# Fitting an antibody to the helices of an exonuclease subunit

How does an antibody grip a surface where acids, bases and amides crowd around a few greasy side chains? Covering the nonpolar atoms is attractive, but a polar group buried along with them loses its water and needs a new partner. That was the problem posed by a mostly helical site on the exodeoxyribonuclease 7 small subunit from Bifidobacteriaceae.

Here is the target: MSTNTTDNGETVTMKGMTEEDKARVDAMSYEDARDQLAKIVKQLEHGGMSLEDSLRYWQIGEALADRAQALLSEVRSQLDAARDKQQAGAEHAGTQR

And here is the starting antibody Fv: VH: QVQLVQSGAEVKKPGSSVKVSCKASGGSISDGGVSWVRQAPGQGLEWMGWIVPLLGTTNYAQKFQGRVIITADESSNTAYMELNSLKSEDTAVYYCAKPGGGSGFLFPGGSGSGLPIWGQGTMVTVSS VL: DIVLTQTPLSLPVSLGDQASISCRSSQSLVDDFGRNDLHWYLQKPGQSPKLLIYKASNRVSGVPDRFSGSGSGTDFTLKISRVEAEDLGVYFCSQDDVFPGYTFGAGTKLELK

Here is the predicted structure of the unmutated complex.
Amino acid sequence: MSTNTTDNGETVTMKGMTEEDKARVDAMSYEDARDQLAKIVKQLEHGGMSLEDSLRYWQIGEALADRAQALLSEVRSQLDAARDKQQAGAEHAGTQR
Amino acid sequence: QVQLVQSGAEVKKPGSSVKVSCKASGGSISDGGVSWVRQAPGQGLEWMGWIVPLLGTTNYAQKFQGRVIITADESSNTAYMELNSLKSEDTAVYYCAKPGGGSGFLFPGGSGSGLPIWGQGTMVTVSS
Amino acid sequence: DIVLTQTPLSLPVSLGDQASISCRSSQSLVDDFGRNDLHWYLQKPGQSPKLLIYKASNRVSGVPDRFSGSGSGTDFTLKISRVEAEDLGVYFCSQDDVFPGYTFGAGTKLELK
């Protein structure tokens, strides 16, 4: 069992994302990850958080960004496949563009 | 399906404090944020604040800043709202409410939902 | 802070009437992705609020199709095409896109003439 008690010392052991946090992020849709990331950015911009809370928000924000990028990469692969199929079907017309 | 069950009605004297509980069942209190909303008799809905239970971070409406404390206890699957220095104007029904699953992971108002999940309300009467 | 202004505050109807309720926001509720973070609730006497419409126009599962939401930016409308007895109560609009959290309109009481 680890403790997340803030010690106010100069040497701080930062706790990363828990397995539960990661599981929640891994289940998110692109829109949910994007929306939560936007709200994290707004919270960080407002300030008023401890260093520990800010770093935790940053870590979660990075995980959300990674999740969103992974989902976009999948869509990009699907779009590329659809474009290749369309291109193959259209080349017999002898028209460019 | 998540359900929220609140503690029972309370009668309080001016100057005292009240602490209302909100227990989740059929899901985790930590699955999304928890908002507290009150309604004075015959009046509209007034948002008091929210907590992100996973982080313990809170955001309070300016009107209640300094008087309200919202907490969550993951081990009991329960959120709490404490309102201090009670006045007769604090007589109201107090609700806890949650966003739908997934859409409110850390913050309320994610991609989908508003507040679809509400507790039954707790009447707090402040009488002199 | 965002102010939501509902009109009318009281809407007397006969059963079967069409009803229309307005919510105006002091600021645009369009998020960075083009969606309107405006929601509608019905509260019947003695009950908790019930979410009817989210993101301006999306009906919650189980809400009858006689309810529809529309609008964008600052001006939003909830319509009921044929009012039934179970539709009577107080309707609230709310927003949740702008820090620090939620805002509710003052409510519109839908009641029999």

Every structure and every effect on binding described here was predicted by computation, and none was measured. HC and LC mark the binder's heavy and light chains, each numbered sequentially, and residues without a prefix belong to the target. Each variant was built on, and compared with, the best design up to that point, which I call the parent.

## CDR-H3 and its neighbours

When HC S103T+L106Y was introduced into the starting design, predicted binding improved greatly. HC L106 had rested against I40 and I60, with a backbone hydrogen bond to Q36. The tyrosine kept Q36 and I60, left I40, packed against D21, R24 and M28, and hydrogen-bonded to D21. A ring with a polar tip plausibly suited this mixed patch.

HC 103 went from grazing D32 and Q36 to having no stable contact. The pose also shifted: CDR-H2 gained backbone hydrogen bonds to R56 and Y57, while HC D31 lost its salt bridge to R24. Neither swap could claim the gain alone, and both went into the new parent.

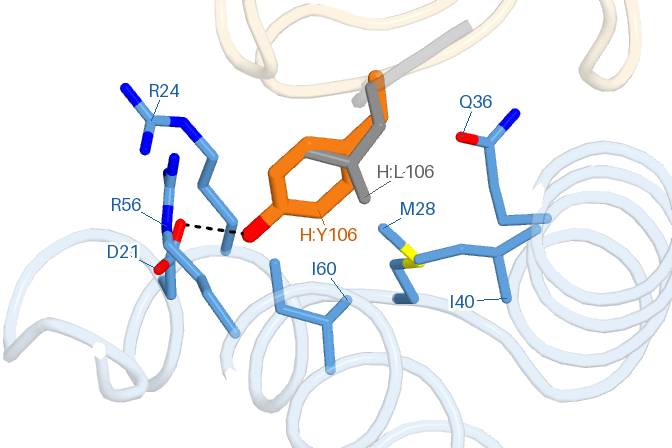
HC L106Y beside target D21, R24, M28, Q36 and I60, with the old side chain gray, the new one orange and target residues blue. The close-ups each come from a single predicted structure, whose polar contacts are dashed; the text counts only contacts that most of the models share.

Under HC F107Y + LC F33Y, the modelled interface became weaker. HC F107, in CDR-H3, had lain against K39, I40 and Q43, its backbone bonded to Q36. The tyrosine lost both I40 and that bond. In CDR-L1, LC Y33 kept the contact with R34 but lost D35, and the pose moved. Neither added hydroxyl found a hydrogen bond on the target, so I suspect they brought a cost with no return.

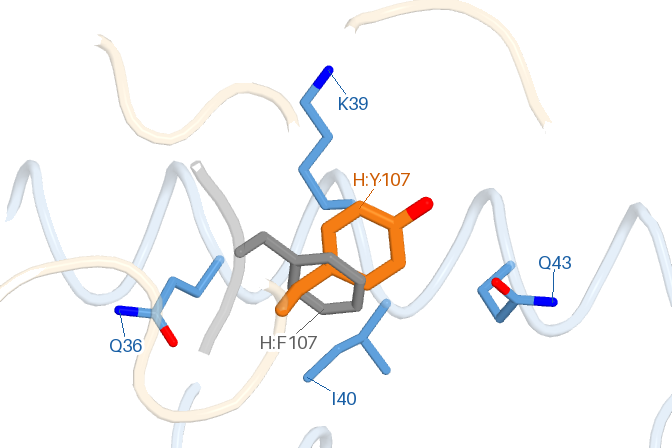
HC F107Y with target Q36, K39, I40 and Q43.

Predicted affinity following HC L55N+F107W fell far below the parent's. In CDR-H2, HC L55 had packed against Y57 and made a backbone hydrogen bond to it, whereas the asparagine offered only a backbone bond to R56. In the shifted pose, HC W107 retained just K39. A smaller polar residue and a bulkier ring had each given up nonpolar contact, and either could have driven the loss.

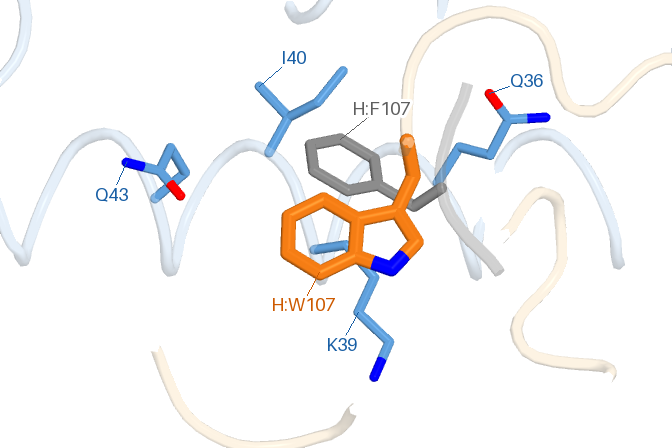
HC F107W with target Q36, K39, I40 and Q43.

With HC F105R+Y106R, computed binding declined sharply. The two CDR-H3 rings had together covered D21, R24, M28, D32, Q36 and I60. Arginines might seem natural partners for those aspartates, but this variant could not be placed reliably on the target. Putting two positive charges near M28 and R24, while removing both rings, was probably too costly.

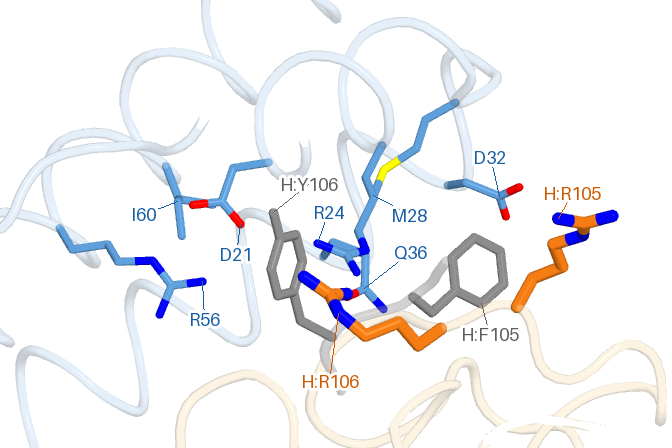
HC F105R+Y106R laid onto the parent's pose, with target D21, R24, M28, D32, Q36 and I60.

## CDR-H2 and CDR-H3, side by side

Under HC L55W+F105Y, the predicted interface weakened. The tryptophan spread across I40, R56, Y57 and I60, though the leucine's backbone bond to Y57 disappeared. Meanwhile HC 105, which had packed against M28, D32 and Q36, now only brushed Q36. Broader coverage at one position may have been outweighed by the retreat at the other, but the swaps were not tested separately.

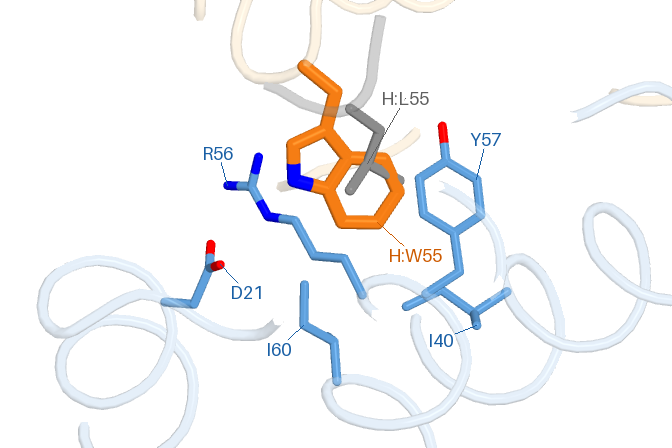
HC L55W with target I40, R56, Y57 and I60.

Computed affinity following HC L54D+S111A decreased. HC L54, in CDR-H2, had leaned on R24. The aspartate turned that contact into a salt bridge and preserved the backbone bond to R56, but it also sat near the negative E20. HC 111 only skimmed D32, before and after. My reading is that repulsion and lost packing outweighed the salt bridge, which is a reason to check the neighbours before pairing charges.

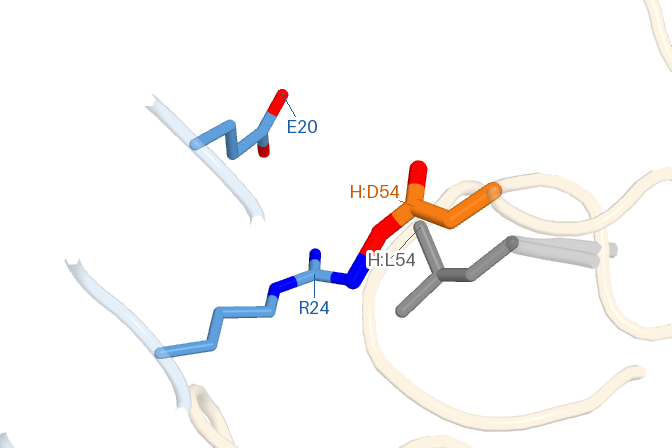
HC L54D with target E20 and R24.

When HC Y106K was introduced alone, predicted binding declined steeply. No trustworthy pose remained to replace the one in which tyrosine had bonded to D21 and packed against R24, M28 and I60. This swap isolated the position. Lysine could in principle pair with D21, but a slim, charged chain seemed a poor substitute for the ring, especially beside R24.

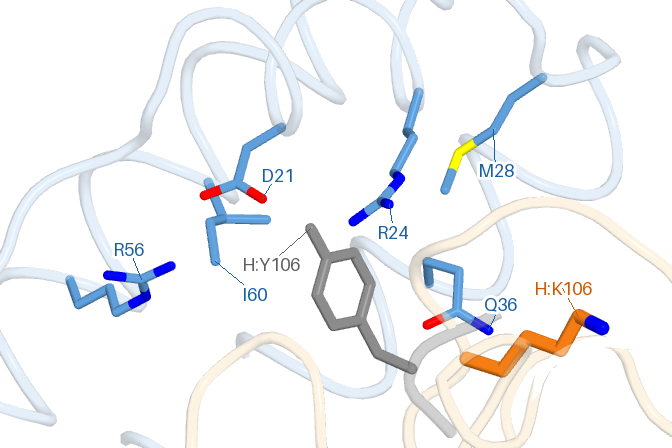
HC Y106K with target D21, R24, M28, Q36, R56 and I60.

## Across the light and heavy chain loops

Under LC F99H, the modelled interface became neither stronger nor weaker. This CDR-L3 phenylalanine had packed against K42, Q43 and H46. Histidine still lay against the latter two, and added a hydrogen bond to Q43 and a backbone bond to K42. Those bonds may simply have repaid the cost of taking polar groups out of water. The parent stayed unchanged.

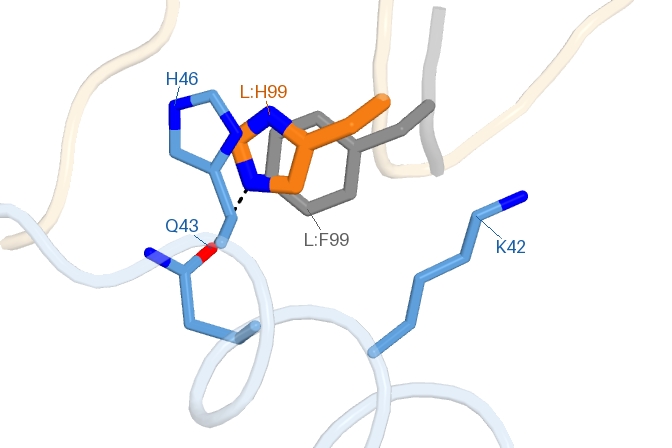
LC F99H with target K42, Q43 and H46.

Predicted affinity following HC L55M+G110V increased. Methionine gave up the leucine's backbone bond to Y57 but packed against I40, R56, Y57 and I60. In CDR-H3, valine settled against D35, where glycine had only glanced off D32, D35 and K39. Nearby, HC T57 gained a hydrogen bond to Y57.

Tryptophan at HC 55 had reached the same four residues in a variant that fared worse, so reach alone did not explain the result. Methionine's flexibility may have helped, as may the valine's added surface. Both swaps were carried into the new parent.

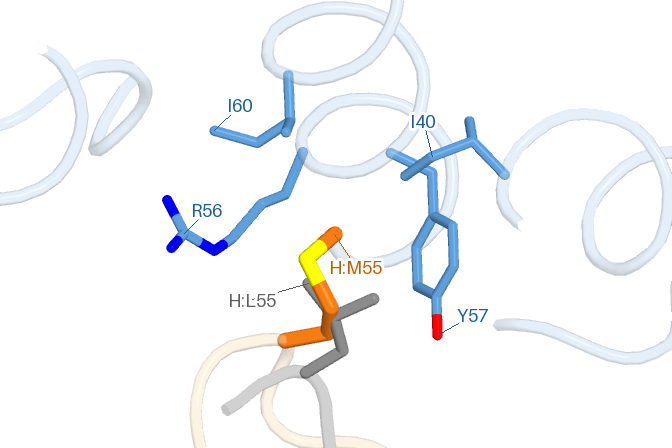
HC L55M with target I40, R56, Y57 and I60.

When LC F33N was introduced into that parent, computed binding held steady. The ring's packing against R34, D35 and A38 gave way to hydrogen bonds with R34 and D35, while HC V110 lost its contact with D35. Polar bonding and packing appeared roughly interchangeable here, and the swap was not kept.

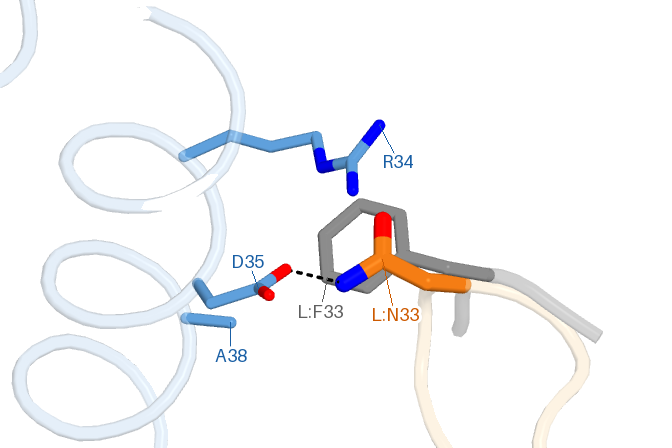
LC F33N with target R34, D35 and A38.

Under LC D97T, the predicted interface was about as strong as before. This CDR-L3 aspartate had formed a salt bridge with K42, and threonine made no lasting contact. Either the bridge was worth little, as is common in water, or new packing on M49 and H46 elsewhere compensated. The parent kept its aspartate.

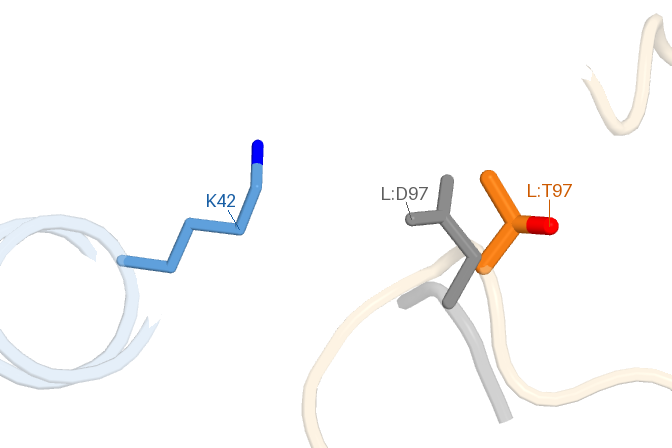
LC D97T with target K42.

## Around R24 and I60

Modelled affinity following HC L54F dropped heavily. Leucine had packed against R24 and made a backbone bond to R56. Phenylalanine lost both and merely rested against R56, and HC P108 lost a backbone bond to Q36. Since this swap came alone, greasiness was evidently not enough at HC 54, and leucine's size and shape probably mattered.

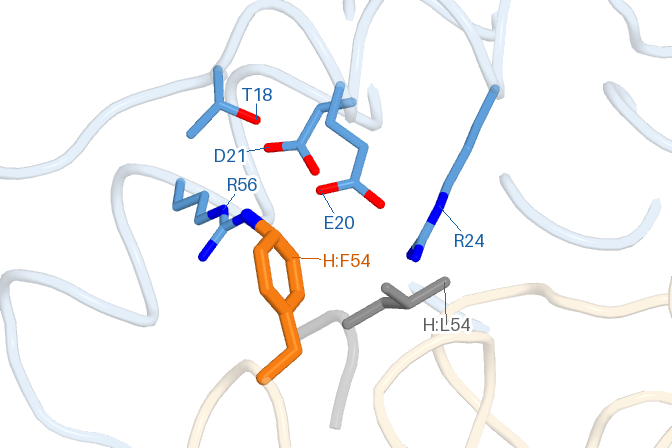
HC L54F with target E20, D21, R24 and R56.

When HC M55Q+N59W was introduced, predicted binding declined severely. In the parent, HC M55 had covered I40, R56, Y57 and I60, and HC N59, also in CDR-H2, had hydrogen-bonded to Q43. The variant had no dependable binding geometry. An amide facing the isoleucines would be a poor match, echoing the asparagine variant, although the bulky tryptophan could equally have been responsible.

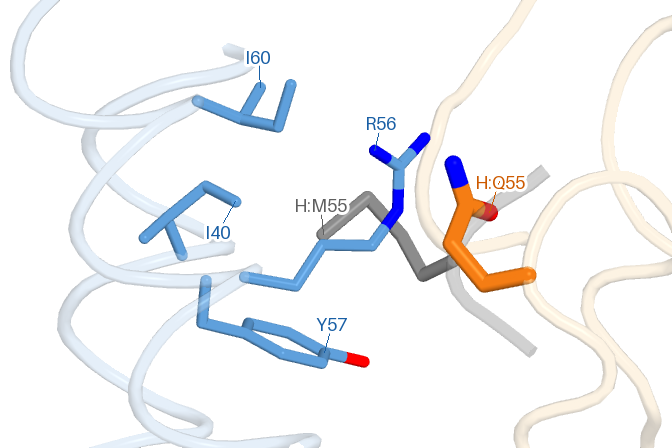
HC M55Q laid onto the parent's pose, with target I40, R56, Y57 and I60.

Under HC Y106Q + LC R35Y, the computed interface became much weaker. The swaps removed the ring spanning D21, R24, M28 and I60, along with a CDR-L1 arginine that paired with D35 despite lying near R34. The prediction again left the pose uncertain. Glutamine can hydrogen-bond but offers little nonpolar surface, which fitted the lysine result, though the LC swap may have contributed.

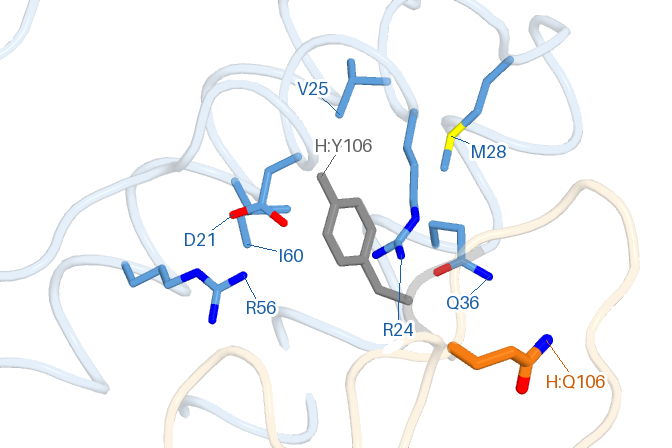
HC Y106Q with target D21, R24, M28, Q36 and I60.

## CDR-L3 against K42 and H46

Predicted affinity following LC F99L increased. In this parent, the phenylalanine touched K42 and H46, and leucine packed against both plus Q43. With histidine having changed little, I infer that a compact, branched hydrocarbon fitted here better than either ring, although so small a change in contacts was thin evidence. The swap was kept.

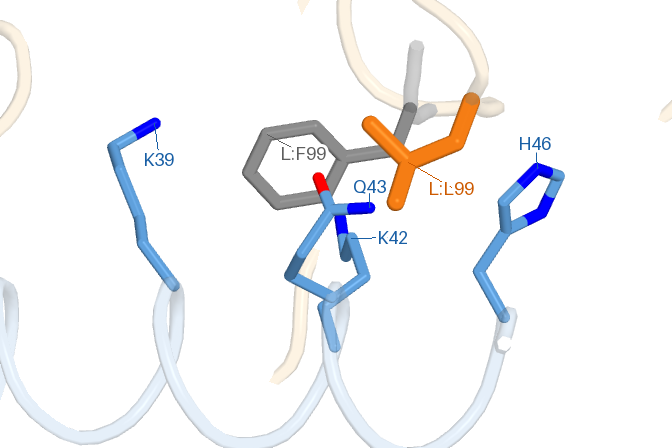
LC F99L with target K42, Q43 and H46.

## What this target wants

The best design overall carried HC L55M+S103T+L106Y+G110V and LC F99L. It had a confidently modelled interface and was predicted to bind far better than the starting design.

Its sequence was: VH: QVQLVQSGAEVKKPGSSVKVSCKASGGSISDGGVSWVRQAPGQGLEWMGWIVPLMGTTNYAQKFQGRVIITADESSNTAYMELNSLKSEDTAVYYCAKPGGGTGFYFPGVSGSGLPIWGQGTMVTVSS VL: DIVLTQTPLSLPVSLGDQASISCRSSQSLVDDFGRNDLHWYLQKPGQSPKLLIYKASNRVSGVPDRFSGSGSGTDFTLKISRVEAEDLGVYFCSQDDVLPGYTFGAGTKLELK

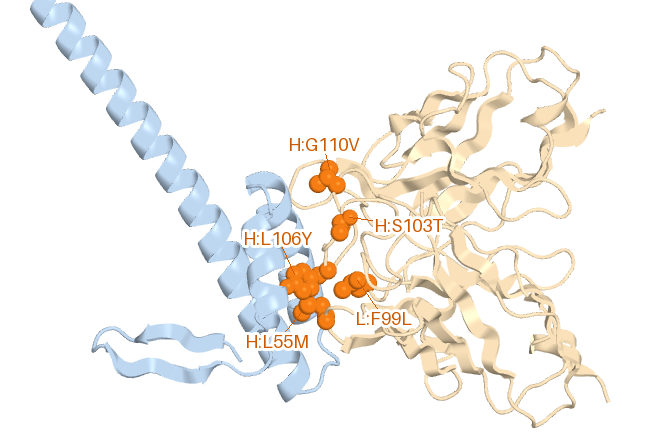
The whole final complex, with the target pale blue, the binder pale orange and side chains that differ from the start as orange spheres.

The predictions favored a core of three CDR-H3 rings: HC F105 against M28, D32 and Q36, HC Y106 bonding to D21 while covering R24, M28 and I60, and HC F107 against K39, I40 and Y57. The backbones of the latter two held Q36. Around that core, they favored moderately sized nonpolar side chains: HC L54 on R24, HC M55 on Y57 and I60, HC V110 on D35, and LC L99 on K42, Q43 and H46. Support for HC M55 and V110 came only as a pair. LC 33 and LC 97 were more forgiving, each accepting a small, neutral polar residue.

The predictions disfavored lysine at HC 106 and phenylalanine at HC 54, each tested alone. With less certainty, because the swaps came in pairs, they argued against arginine or glutamine in place of the core rings, an amide at HC 55, an acid near E20, and enlarging HC F105 or F107. For all the charge on this surface, the models tended to reward well-fitted packing more than an extra salt bridge or hydrogen bond.